A tyrosine sits on a helix of the DNA-processing protein DprA from Arcobacteraceae, among greasy side chains, with lysines and arginines farther out. That surface is the target of a 79-residue minibinder. Every structure and binding effect here is computed, not measured.

Target: MIKSIDFEIKELSFMAKYPKEIFYIGNTELLKKRKISIVGTRRPNSYTKEFTYKLSYKLSSSNICIVSGAAMGVDSISHSGAGSSNTIAVVANGLNIRYPSVNKNQIIDIEKNGLILSTFQNEEKAKNYTFVLRNELVVALGEALIVTEADLNSGSMTSINYAIKQNKEIFVLPHRINESLATNELIKKNIAKVIYDIDEFVEKFSGINQSQSNLCEVLEFCKTTPSYEKAILIYPYKILEYELEGKIKIEDGKVFLI

Starting binder: NREEDIEDTAEQIKELIEMLKKHPNGKKGRLIRKFLEKSIELLEALLNGDDDASMEDSVVFDFEELDDEAEVDFFSDDD

Backbone model:
Amino acid sequence: MIKSIDFEIKELSFMAKYPKEIFYIGNTELLKKRKISIVGTRRPNSYTKEFTYKLSYKLSSSNICIVSGAAMGVDSISHSGAGSSNTIAVVANGLNIRYPSVNKNQIIDIEKNGLILSTFQNEEKAKNYTFVLRNELVVALGEALIVTEADLNSGSMTSINYAIKQNKEIFVLPHRINESLATNELIKKNIAKVIYDIDEFVEKFSGINQSQSNLCEVLEFCKTTPSYEKAILIYPYKILEYELEGKIKIEDGKVFLI
Amino acid sequence: NREEDIEDTAEQIKELIEMLKKHPNGKKGRLIRKFLEKSIELLEALLNGDDDASMEDSVVFDFEELDDEAEVDFFSDDD
């Protein structure tokens, strides 16, 4: 069901003008979370595909909501990595249209479990200038902009320009000479910072330790403050190990993260 | 599909021409002309059988054009 936002979104103060209307489908509670925007080429190379997914997944696992534009390529991969329940898609068309058609199923999943936003009326088809307007909102919602791959002649340049205007930090992946020319140019001009280590970046941005991936499952369970009895039954070795390591504590028969 | 993309692009060109008639000069006029140029390029690519051509790819700005693009409200009749 397409609805209109009836409250102020503080991050939109970064935009040149606050939108007159913002339409949505899904869970507006995601707007309260810390957010980061990920954009890039419609045609990422295999390196970019892998690291866009991993970066989005690790940020999302650290409770950072991922914002992107639902386009082919980097956008779509970013949404996939985040998972449909922890991502916001901003589209360049009315919400009764699911565009691009190749992403229809992903858009449906985000409608059900996440959040889709648009500043365009029903029936408004995407146009080259509506993508520019959509990109301003994508960038505004994130604390920073990650551009994982972009060429000089790509639509990602509009997002980069908005991030500069909004005084947002820009982060990029390292690329070889003659690859991803726009992001390499940003490094050359000292406009963007390079992510050389995903875990280090995610820990620095989120404040959440990234030491081991298998820790994530057990620690997520412990976040629910389960009974010690149940915790030991399910994870007999890890609960003991983490208590000895000081990662959890047992109080009044319950498990707590430290 | 490409045939639908051709129709959508032709419609976009018509809309941009109408916008340009209303705002022929200044920042807004210059920006409308740039979008029109990119739309024509897209239409040519689609007519030549380029299956990878996309409306989203028809949007390119450089650093010199940043202030112009950021300050224009395309949906306002006001300049």

Round 1: does F63Q/F75L match, exceed or fall short of the starting design's binding?

Result: it is predicted to far exceed it, and both swaps stay. Binder loop residue Leu75 still rests against target Tyr129 and Leu133 but leaves Phe120. In binder helix 3, Gln63 only grazes target Asn161, where phenylalanine lay against Ile164. These lighter contacts don't explain the gain.

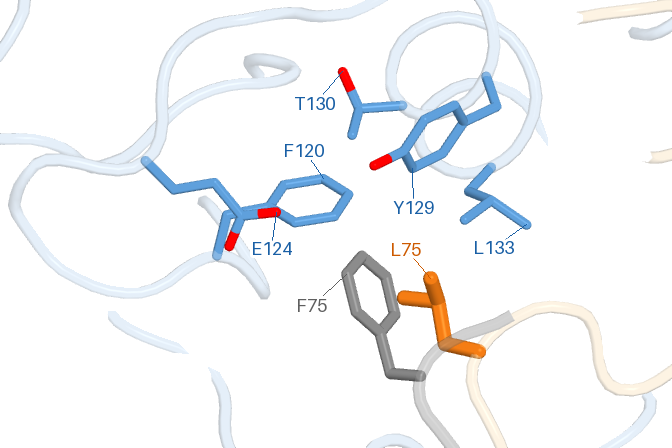
F75L, with the old side chain gray, the new one orange, and target residues including Phe120, Tyr129 and Leu133 blue. The close-ups each come from a single predicted structure, whose polar contacts are dashed; the discussion ignores those that don't recur across predictions.

Round 2: would Q12V/E15M/D73A loosen the binder's grip?

Result: yes, the predicted grip loosens sharply, and no reliable pose emerges. In binder helix 1, Gln12 hydrogen-bonded to the target's Asn128 backbone, and Glu15 engaged target Lys127 and Tyr129. The binder's Asp73 paired with target Lys17. Nonpolar side chains cannot supply those hydrogen bonds or salt bridges, a plausible cause.

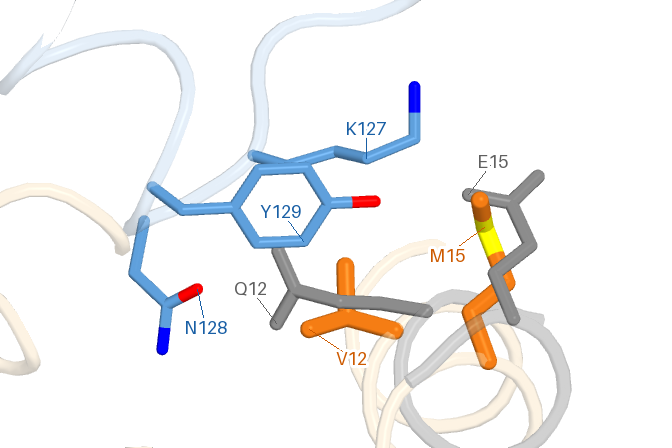
E15M and Q12V beside target Lys127, Asn128 and Tyr129.

Round 3: what is F35H/K38R/L66F likely to do to binding?

Result: it is expected to diminish it. In binder helix 2, His35 hydrogen-bonds to target Asn128 but loses phenylalanine's packing against Tyr129 and Val132, perhaps being too polar for that patch. Binder Arg38 finds no steady partner, Phe66 reaches target Tyr162 and Lys165, and the pose shifts.

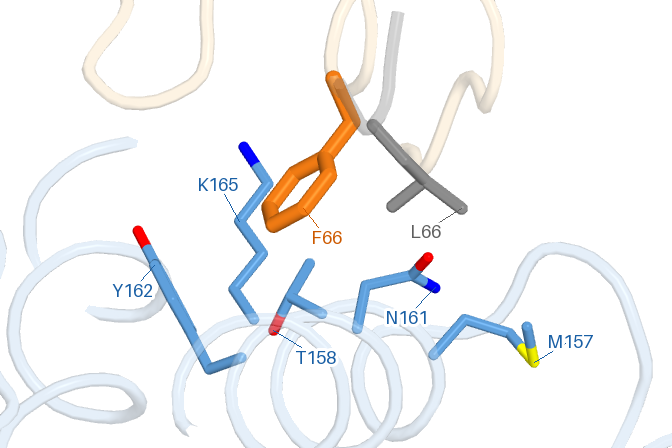
L66F with target Thr158, Asn161, Tyr162 and Lys165.

Round 4: does F35D/M55I strengthen the binder's hold?

Result: no, modelled binding gets far weaker, with no dependable pose. Aspartate puts a charge where the binder's Phe35 covered target Tyr129 and Val132, probably a poor trade. The binder also loses Met55, a loop residue that touched target Lys127, so the blame may be shared.

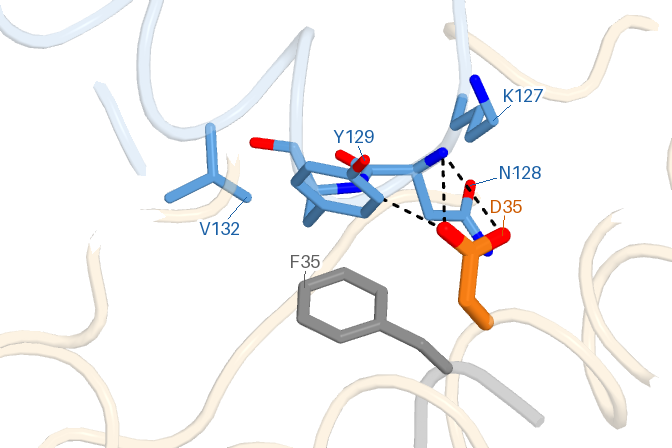
F35D near target Asn128, Tyr129 and Val132.

Round 5: is E15D/L66K/F74L likely to gain or lose affinity?

Result: it is predicted to lose affinity. The binder's shorter Asp15 keeps the salt bridge to target Lys127 but misses the hydrogen bond to Tyr129. Binder Lys66 gives up leucine's contacts with target Thr158 and Asn161, while binder Leu74 holds target Tyr129 but not Leu133. The pose moves too.

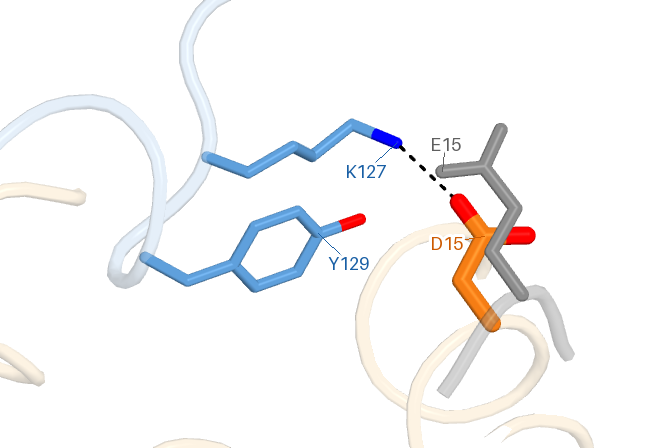
E15D alongside target Lys127 and Tyr129.

Round 6: does E56R/F61S/F74L retain less affinity than the best design so far?

Result: yes, far less in the prediction, which offers no trustworthy pose. The binder's Glu56 paired with target Arg42, so reversing its charge may cause repulsion. The other swaps remove rings that lay against target Thr158, Tyr129 and Leu133.

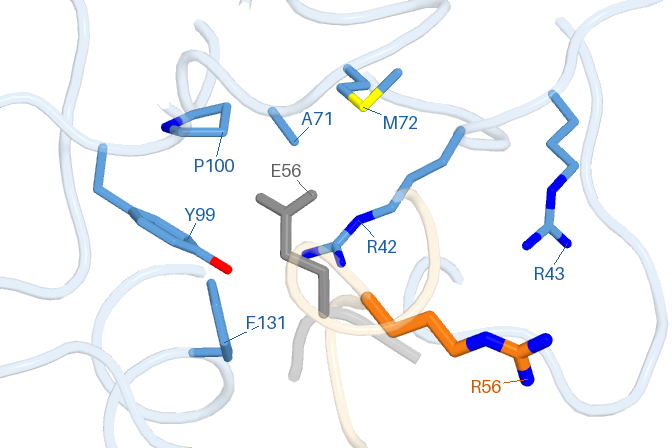
E56R with target Arg42, Arg43, Tyr99 and Phe131.

Round 7: does S54M/M55V/D57W match, exceed or fall short of the best design so far?

Result: its computed binding falls short. Binder Trp57 reaches target Asn128 but forfeits aspartate's salt bridge to Arg42, which may be the cost. In the shifted pose, binder Val55 meets target Arg43 instead of Lys127, and the binder's position 54 remains marginal.

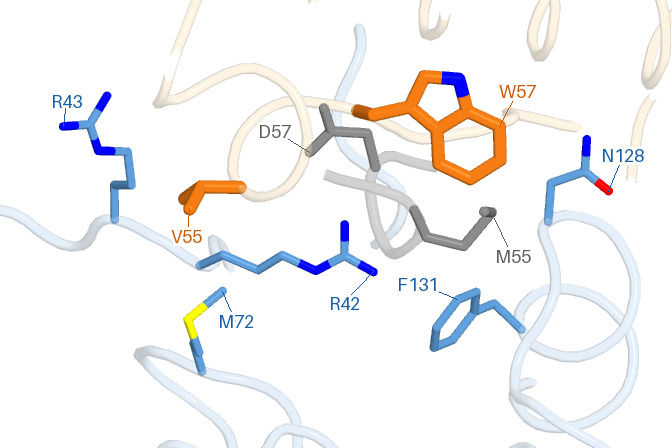
M55V and D57W near target Arg42, Arg43 and Asn128, with the old binder overlaid on the new pose.

Round 8: would D57H/D67H cost the binder some grip?

Result: yes, the modelled grip loosens. The binder's aspartates formed salt bridges with target Arg42 and Lys165, and mostly neutral histidine preserves neither. The pose shifts, and a hydrogen bond from binder His57 to the target's Gly155 backbone apparently cannot compensate.

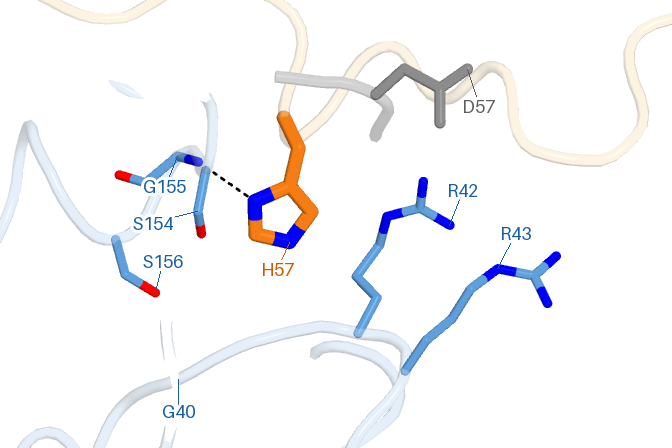
D57H beside target Arg42 and Gly155.

Round 9: what is D8E/E69L/F74L likely to do to binding?

Result: it is expected to enhance it, and all three swaps carry forward. In binder helix 3, Glu69 touched target Val132 and hydrogen-bonded to Tyr162; its leucine replacement settles against target Leu133, plausibly a better match for a greasy surface. Binder Leu74 keeps only target Tyr129, and binder Glu8 loses the bridge to target Lys125. No swap can claim the gain alone.

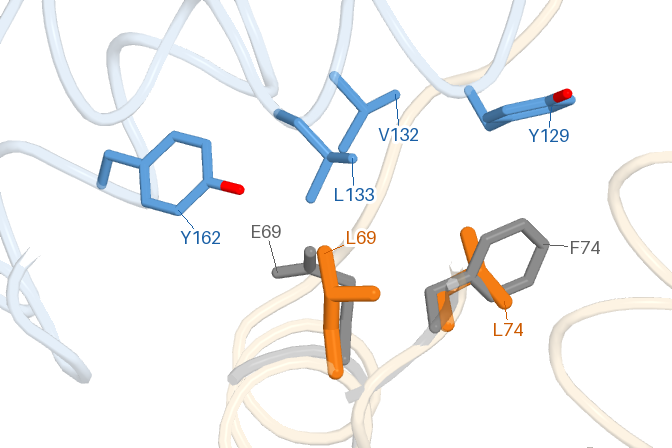
E69L and F74L with target Tyr129, Val132, Leu133 and Tyr162, the old binder overlaid on the new pose.

Round 10: does F61H/L66R strengthen the hold on the target?

Result: no, predicted binding is much weaker. The binder's loop residue Phe61 touched target Val132 while its backbone bonded to Thr158 and Asn161. Histidine trades all that for target Asn153, suggesting that a nonpolar side chain anchors this stretch. Binder Arg66 keeps target Asn161 but exchanges Tyr162 for Met157.

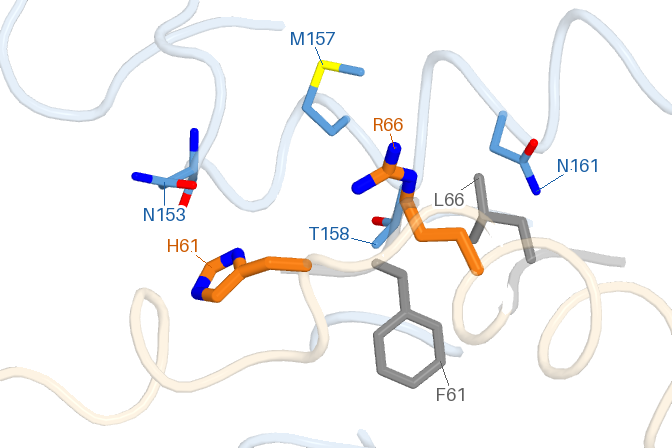
L66R and F61H with target Asn153, Met157, Thr158 and Asn161, the old binder overlaid on the new pose.

Round 11: should M55F/Q63E gain or lose affinity?

Result: computed affinity drops. The binder's flexible Met55 spanned target Lys127, Asn128 and Phe131, whereas phenylalanine, perhaps too rigid, reaches only Phe131. Binder Glu63 leans on target Asn161 and Lys165 but loses glutamine's hydrogen bond to the Asn161 backbone.

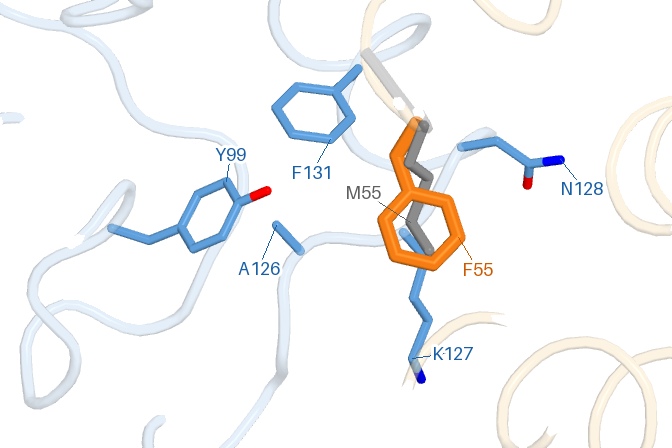
M55F near target Lys127, Asn128 and Phe131.

Round 12: does Q12N/R30K/F61L retain less affinity than the best design so far?

Result: no, it is predicted to hold more, and the swaps are kept. Binder Asn12 hydrogen-bonds to target Asn128, where glutamine bonded to that residue's backbone. Binder Leu61 preserves phenylalanine's contacts with target Val132, Thr158 and Asn161, and binder position 30 still has no steady partner. Such small differences leave the gain unexplained.

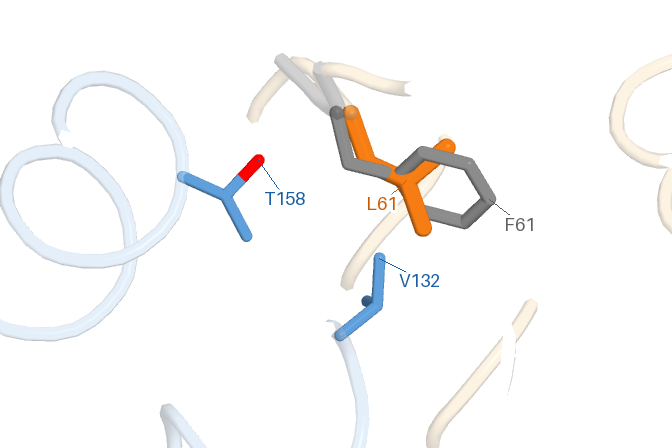
F61L beside target Val132 and Thr158.

Round 13: does E8M/M55N/E56Y match, exceed or fall short of the best design so far?

Result: modelled binding falls short. Binder Met8 settles against target Tyr99, but both new loop residues disengage. That sacrifices methionine's packing and glutamate's salt bridge to target Arg134, probably the larger effect.

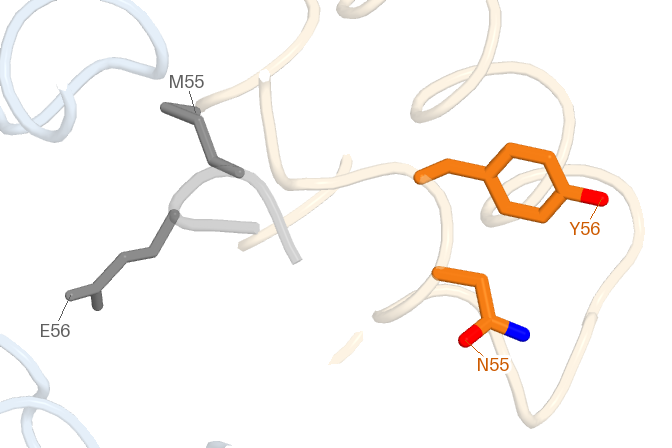
E56Y and M55N, with the old binder overlaid on the new pose and no target residue near enough to draw.

Round 14: would M55V/E56I/Q63D loosen the grip?

Result: yes, the predicted grip slackens. Binder Asp63 gains a salt bridge to target Lys165, but binder positions 55 and 56 both leave target Phe131, and the Arg134 bridge goes. Being greasy is apparently not enough in this loop.

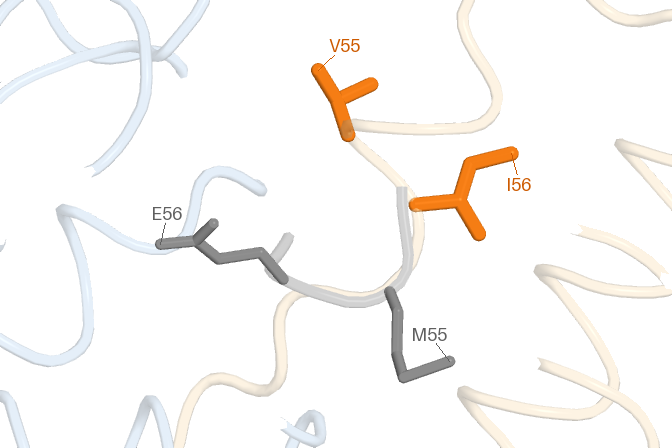
M55V and E56I, with the old binder overlaid on the new pose and no target residue within drawing range.

Round 15: is E8V/S39Q/S54D likely to gain or lose affinity?

Result: it is expected to lose affinity. Binder Asp54 turns a hydrogen bond with target Arg42 into a salt bridge, binder Gln39 keeps serine's bond to target Asn128, and binder position 8 loses only a glancing touch. The contacts don't account for the decline.

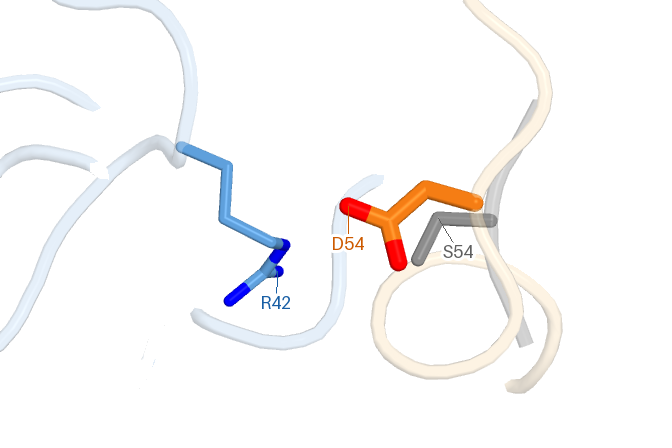
S54D next to target Arg42.

The best design overall comes from round 12. It carries D8E/Q12N/R30K/F61L/F63Q/E69L/F74L/F75L and is predicted to bind far better than the start, with a confidently modelled interface.

Final binder: NREEDIEETAENIKELIEMLKKHPNGKKGKLIRKFLEKSIELLEALLNGDDDASMEDSVVLDQEELDDLAEVDLLSDDD

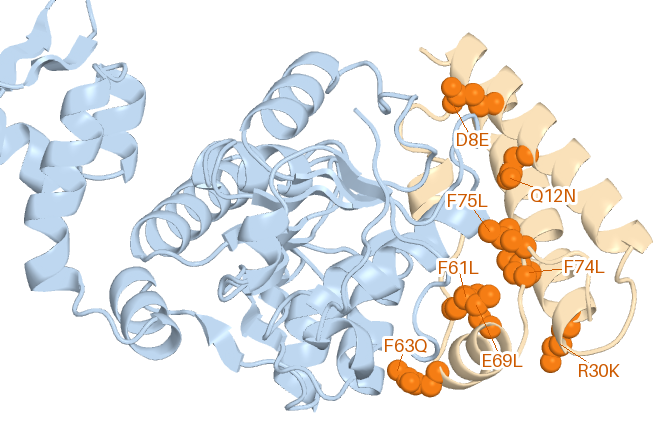
The final complex, with the target pale blue, the binder pale orange and the changed side chains as orange spheres.

So what does this target want? The swaps came in groups, so each preference is an inference. The predictions favor nonpolar cover over target Tyr129, Val132 and Leu133, supplied by the binder's Phe35 and its leucines at 61, 69, 74 and 75. They also favor binder Met55 against target Phe131, and binder Leu66 against target Asn161 and Tyr162.

Around that core, they favor hydrogen bonds from binder Asn12 and Ser39 to target Asn128, and acids at binder positions 15, 56, 57 and 67, facing target Lys127, Arg134, Arg42 and Lys165 respectively. They argue against neutralizing or reversing those acids, replacing Met55, or putting polar or charged side chains at binder positions 35, 61 and 66.